Side-chain changes in a minibinder against an ABC transporter ATPase

The starting design was a helical minibinder of 63 residues that rested mainly by its third helix, with support from its second, against an ABC transporter ATPase.

The target sequence, possibly a single domain of that protein: MYIPFENLPLESKIWIYQSNRKFTDEEFTEIQIAAEAFIQNWSAHGASLEASYLLKYNRFIIFAVNPEVQPATGCSIDKSVQFIQELEQKYKVDLLDKMNVTFKNGEFVAHKTLIEFKKMAKDKAVTGSTIVFNNLVNSIEEFNESWEVAAEDSWHSRFF

The starting binder sequence: QESEEFMKAMRKLFDKMRKEFEKHGKKGALQFFRKAMKKADDLSDEEEEEMLRAFLDFFEENR

Predicted structure:
Amino acid sequence: MYIPFENLPLESKIWIYQSNRKFTDEEFTEIQIAAEAFIQNWSAHGASLEASYLLKYNRFIIFAVNPEVQPATGCSIDKSVQFIQELEQKYKVDLLDKMNVTFKNGEFVAHKTLIEFKKMAKDKAVTGSTIVFNNLVNSIEEFNESWEVAAEDSWHSRFF
Amino acid sequence: QESEEFMKAMRKLFDKMRKEFEKHGKKGALQFFRKAMKKADDLSDEEEEEMLRAFLDFFEENR
């Protein structure tokens, strides 16, 4: 069952999927329709999940579930991964590869492999104050506070 | 190319990180990993990449 993201409690569980390329606005419009349809029918143990989604920066697909109504199960998480895999096939993108860093580079959101980001850190092209997207956040509370965060305040600090 | 010694060391590190997660939660495990990676400054690029992949997989599995 779809709930507006702002109406989910702060302890809601969150999953973040980051694309290796920027989606077009048309692609993101198509993804919004598909994601809302998926969320409407997303269930565990025959009960609807109270869930939402966000689409950000033409690059991130974010799911959230209120665990107090019905927690997501392994089976229901597998269905969400299957949905993401269908998007990967349709748009020819990687959404499940985690060996990347997305970060703010001036006014742009940049995407690099971990090896490339490490090289940029050595070359001083990025610093501890660079804003990175910390996709390890687990709740809406953490997402609101620490998703877009200085690299020195996330696991990315290891590169500095 | 990863050695047997590296894979054994990585397994021991992640066993300790799991214990830190159980005891002090996500923040404790992250701090433990950060300190361990500081000490392991002589890793090859391939070894570091494997370590980071395991790290990211760990937090995905323990959400």

Every complex described here was modelled, and every binding outcome is a prediction from those models rather than a measurement.

In the middle of the interface, the binder's Leu52, Phe55 and Leu56 covered a hydrophobic patch formed by the target's Leu114, Leu136, Trp155 and Phe159. At one end, the binder's acidic Asp45 and Glu48 faced the target's basic Lys118 and Arg158. At the other, the binder's terminal Arg63 reached a strand carrying target Ile14 and Trp15. Each variant was built from, and compared with, the best design so far, which we will call the parent sequence.

1. The R34W and E60R variant was predicted to be a worse binder than the parent sequence. In the binder's second helix, Arg34 had hydrogen-bonded to target Ser157, whereas tryptophan lay against target Trp155 and Arg158. In the third helix, Arg60 put a positive charge beside target Lys98, which gained a salt bridge to binder Asp57. Either the lost hydrogen bond or charge repulsion could have been responsible, and neither change was kept.

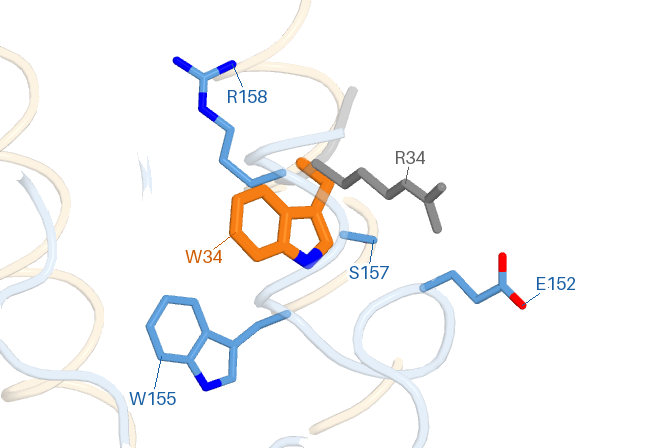
R34W near target Glu152, Trp155, Ser157 and Arg158, with the old side chain gray, the new one orange and target residues blue. Here and below, any dashes link polar atoms that lie close in one sampled model; the description keeps to bonds found in a majority of the models.

2. In the modelled complex, R34K with R53A was an affinity-reducing pair, and was dropped. Lysine kept the charge at binder position 34 but only grazed target Ser157. Ala53 still touched target Met99, while binder Phe59 lost contact with target Leu136. Losing the Ser157 hydrogen bond again suggested that arginine's reach was useful, although a second change clouded both comparisons.

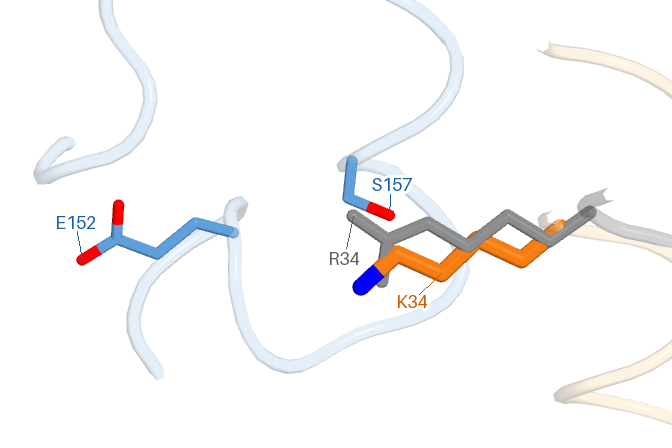
R34K beside target Glu152 and Ser157.

3. With L56D, the binder was expected to hold the target far less avidly, so leucine stayed. It had nestled against target Lys98, Leu136 and Trp155 from the middle of the third helix. The variant could not be placed reliably on the target, plausibly because burying a carboxylate among largely nonpolar surfaces strips away its water and offers little in return.

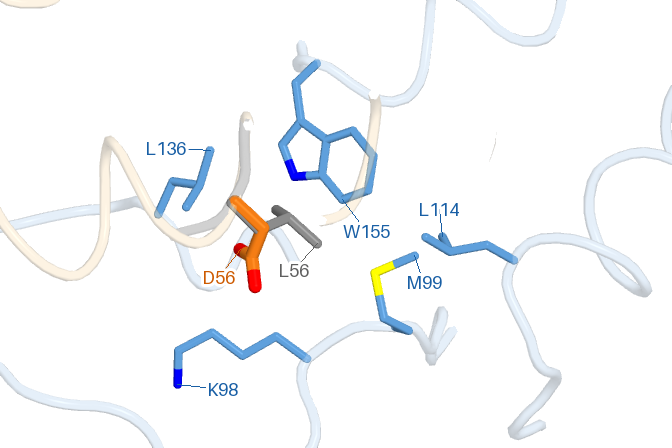
L56D laid onto the earlier design's pose, among target Lys98, Met99, Leu114, Leu136 and Trp155.

4. Should the binder carry E48W, the prediction ran, its affinity would fall steeply. Glu48, early in the binder's third helix, had formed salt bridges with target Lys118 and Arg158. With tryptophan, no trustworthy arrangement of the complex emerged. A bulky, uncharged ring probably fitted poorly between those basic side chains, and the parent sequence stood.

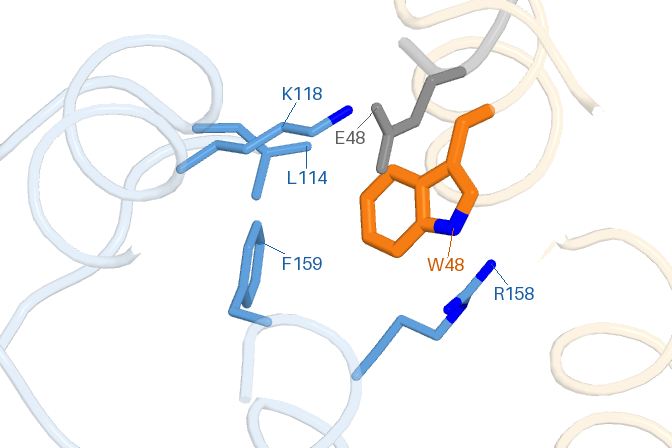
E48W with target Leu114, Lys118, Arg158 and Phe159.

5. From what the model said, R63Y likely diminished binding greatly, and it was set aside. The binder's terminal arginine had hydrogen-bonded to the backbone of target Ile14 and leaned on target Trp15. The variant's position on the target was uncertain, so we can only infer that tyrosine failed to replace arginine's flexible reach and hydrogen-bond donors.

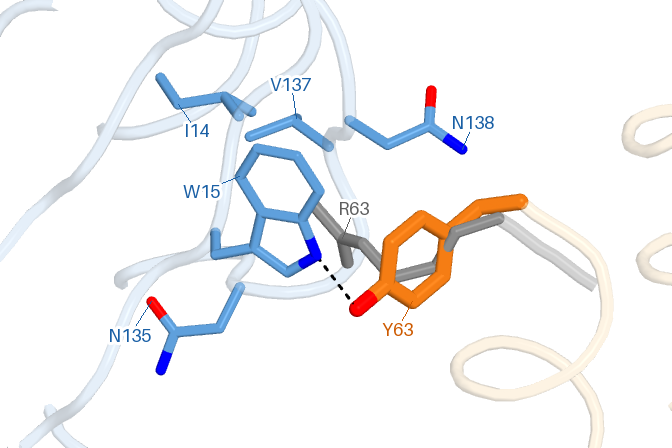
R63Y near target Ile14, Trp15, Asn135, Val137 and Asn138.

6. The E48Y and R63W variant was computed to be a far worse binder than the parent sequence, which was retained. Aromatic rings replaced both the glutamate that paired with target Lys118 and Arg158 and the arginine that met target Ile14 and Trp15. No dependable complex resulted. The two effects could not be separated, but each position had already fared badly with another aromatic residue.

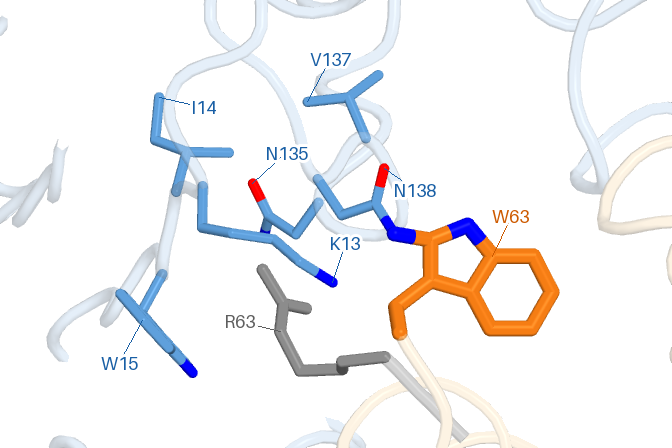
R63W near target Lys13, Ile14, Trp15 and Asn138.

7. For the modelled complex, E48D with F59M was roughly affinity-neutral, and neither change was carried forward. The binder's shorter Asp48 lay less closely against target Lys118 and Arg158 but preserved the salt bridges. Met59 took over phenylalanine's contact with target Leu136, and binder Leu30 met target Trp155. Both replacements apparently conserved enough of the original chemistry.

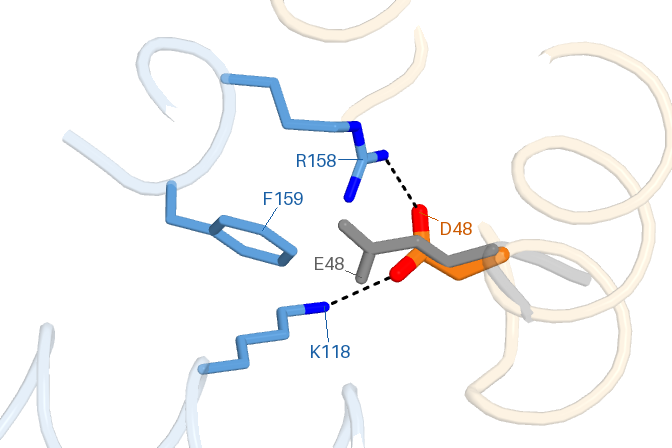
E48D facing target Lys118, Arg158 and Phe159.

8. With K26R, the binder was predicted to bind more avidly, and this variant became the parent sequence. In the second helix, Arg26 kept lysine's hydrogen bond to the backbone of target Leu136, gave up the salt bridge to target Glu142, and rested against target Asn138 instead of Leu136. Elsewhere, the backbones of binder Met37 and Ala40 gained hydrogen bonds to target Arg158, and binder Arg63 bonded to the backbone of target Asn135. These additions may have outweighed the losses, which included binder Leu52 parting from target Arg158 and binder Phe59 from target Leu136.

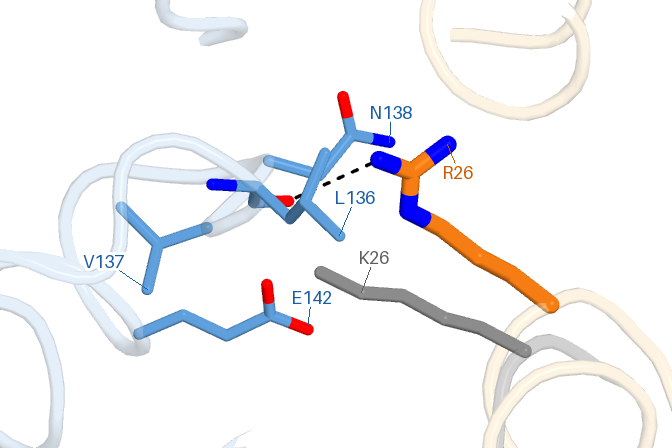
K26R alongside target Leu136, Val137, Asn138 and Glu142.

9. Were the binder to carry D45E and R63F, its computed affinity would fall sharply, so both were discarded. Binder Glu45 lost aspartate's salt bridge to target Lys118 and merely brushed target Ile115. Arg63 had touched target Trp15 and hydrogen-bonded with target Lys13, Ile14, Asn135, Val137 and Asn138; phenylalanine managed only a bond from its own backbone to Asn138. Salt bridges appeared from binder Arg26 to target Glu142 and binder Asp57 to target Lys98, apparently without compensating. The dismantled terminal network was a likely cause, though D45E may have contributed.

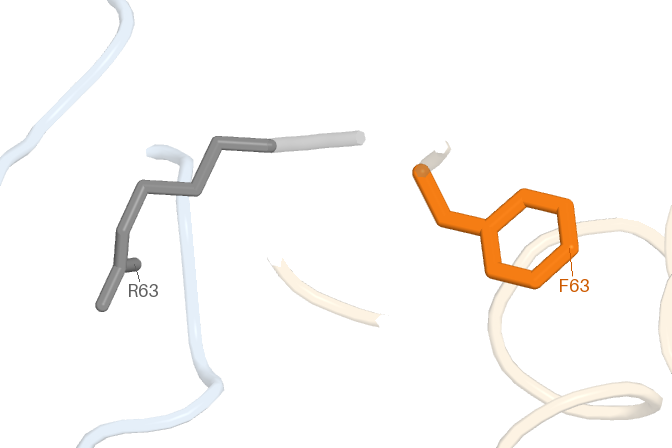
R63F, with the old binder laid onto the new pose and no target residue close enough to draw.

10. According to the model, M37R with E48Q likely had little effect on binding, and the parent sequence stayed. Binder Arg37 remained against target Arg158, trading a hydrogen bond there for one to the backbone of target Phe160. Binder Gln48 gave up the salt bridges but hydrogen-bonded to target Lys118. A neutral polar residue might therefore suffice at position 48, unless Arg37 was masking a loss.

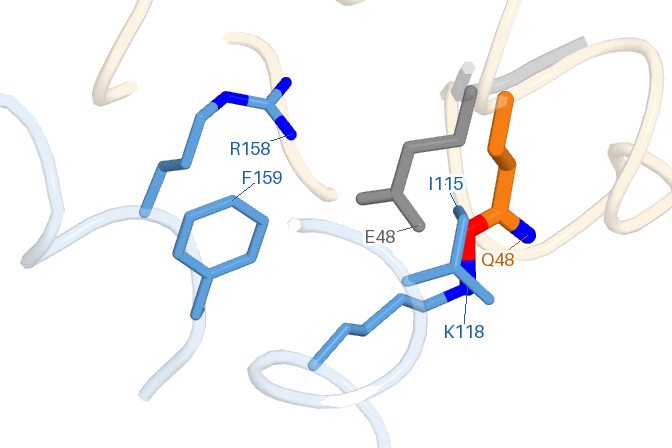
E48Q with target Ile115, Lys118, Arg158 and Phe159.

11. The L52K variant was predicted to be a much worse binder than the parent sequence, and was rejected. Binder Leu52 had sat against target Leu114 and Phe159 in the hydrophobic patch. With lysine, the model found no convincing placement. As at position 56, the probable difficulty was a charge forced into nonpolar surroundings.

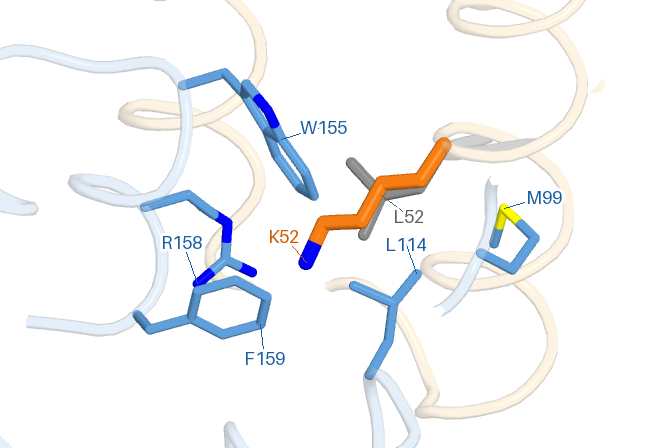
L52K among target Met99, Leu114, Trp155, Arg158 and Phe159.

12. In the modelled complex, A40I with L56F was an affinity-enhancing pair, and both joined K26R in the parent sequence. Ile40, in a binder loop, kept alanine's backbone hydrogen bond to target Arg158. Phe56 retained leucine's contacts with target Lys98, Leu136 and Trp155 and also reached target Met99. Meanwhile, binder Arg34 left target Ser157 for Asp153 and the backbone of Ser154, and binder Arg63 lost its bonds to target Asn135 and Val137. Fuller coverage of the patch by the larger ring was an attractive explanation, but neither change was tested alone.

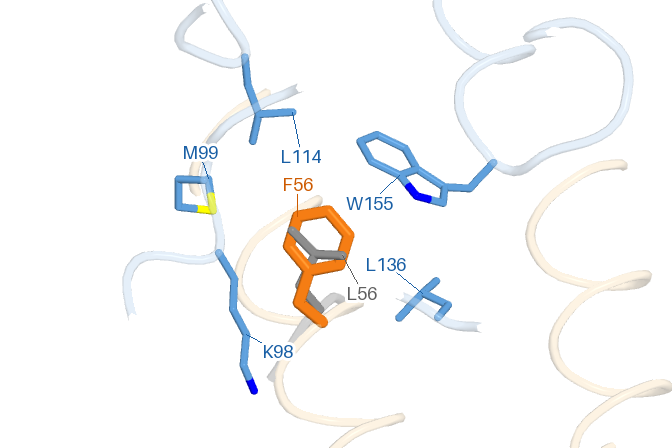
L56F among target Lys98, Met99, Leu114, Leu136 and Trp155.

13. With E49K and E60D, the binder was expected to bind much as before, and neither was adopted. Binder Lys49 lay along target Met99 and Ile115 just as glutamate had, while Asp60 maintained the salt bridge that binder Glu60 now made with target Lys98. Tolerance of a charge reversal suggested that position 49 contributed mainly through the hydrocarbon stem of its side chain.

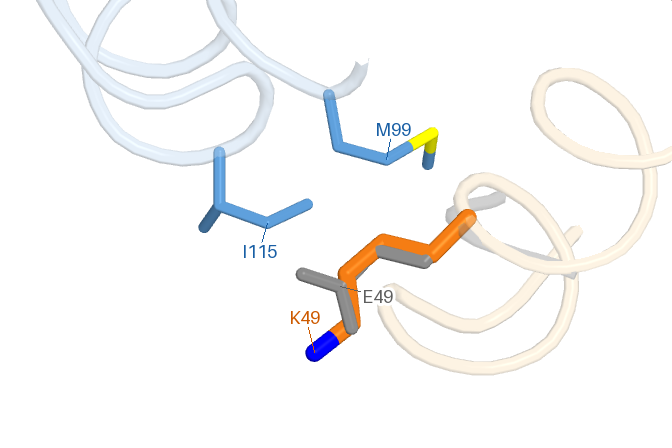
E49K beside target Met99 and Ile115.

14. Should the binder carry R53E and F59W, its predicted affinity would fall, so the parent sequence remained. Binder Glu53 still touched target Met99, and Trp59 both pressed against target Leu136 and hydrogen-bonded to its backbone, where phenylalanine had made only glancing contact. However, binder Leu52 lost target Leu114, and binder Glu48 lost target Phe159. A local gain may have unsettled the helix farther along, although the charge reversal at position 53 could also have been responsible.

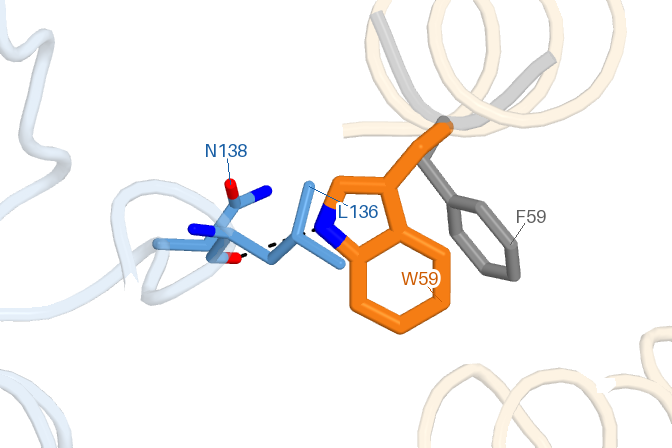
F59W next to target Leu136 and Asn138.

15. By the model's account, E60D alone likely left binding about the same, and it was not kept. Either acid at this binder position formed the salt bridge to target Lys98, whose flexible side chain presumably accommodated the difference in length. This also implied that E49K had been close to neutral in the earlier pair.

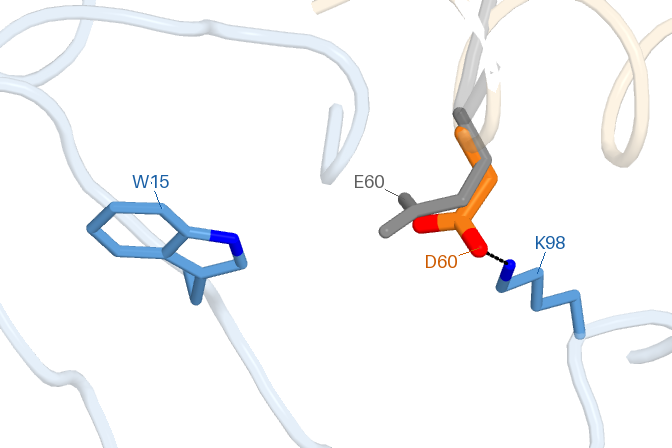
E60D with target Trp15 and Lys98.

16. The F59M variant was computed to be about as good a binder as the parent sequence, which kept its phenylalanine. Both side chains, late in the binder's third helix, only skimmed target Leu136, so there was probably little to gain or lose in the exchange.

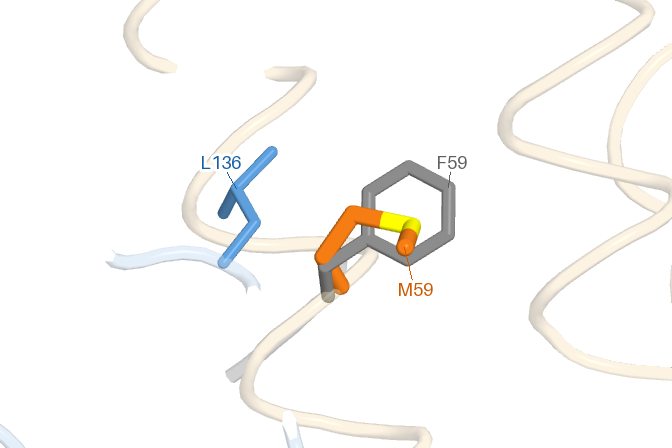
F59M next to target Leu136.

The best design overall carried K26R, A40I and L56F. It was predicted to bind far better than the starting design, and its interface was modelled with confidence.

The final binder sequence: QESEEFMKAMRKLFDKMRKEFEKHGRKGALQFFRKAMKKIDDLSDEEEEEMLRAFFDFFEENR

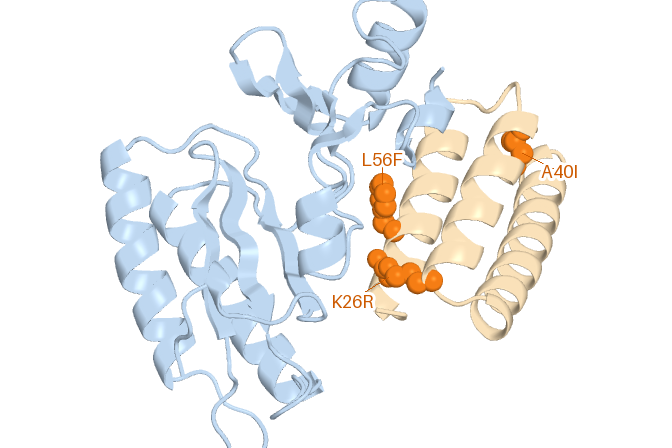
The whole final complex, with the target pale blue, the binder pale orange and side chains that differ from the start as orange spheres.

So what did this target want from a binder? The predictions favored a hydrophobic center, with binder Leu52, Phe55 and Phe56 covering target Met99, Leu114, Leu136, Trp155 and Phe159, though Phe56 was favored only as tested, alongside Ile40. Around that center, they favored arginine at binder positions 26 and 63, and more tentatively at 34, each donating hydrogen bonds to the target's backbone. Acids at binder positions 45 and 60 complemented target Lys118 and Lys98, while position 48 suited an acid, or perhaps glutamine. Position 49 appeared tolerant of either charge, and position 59 accepted methionine. The predictions argued most strongly against lysine at 52, aspartate at 56, and aromatic rings in place of the polar anchors at 48 and 63.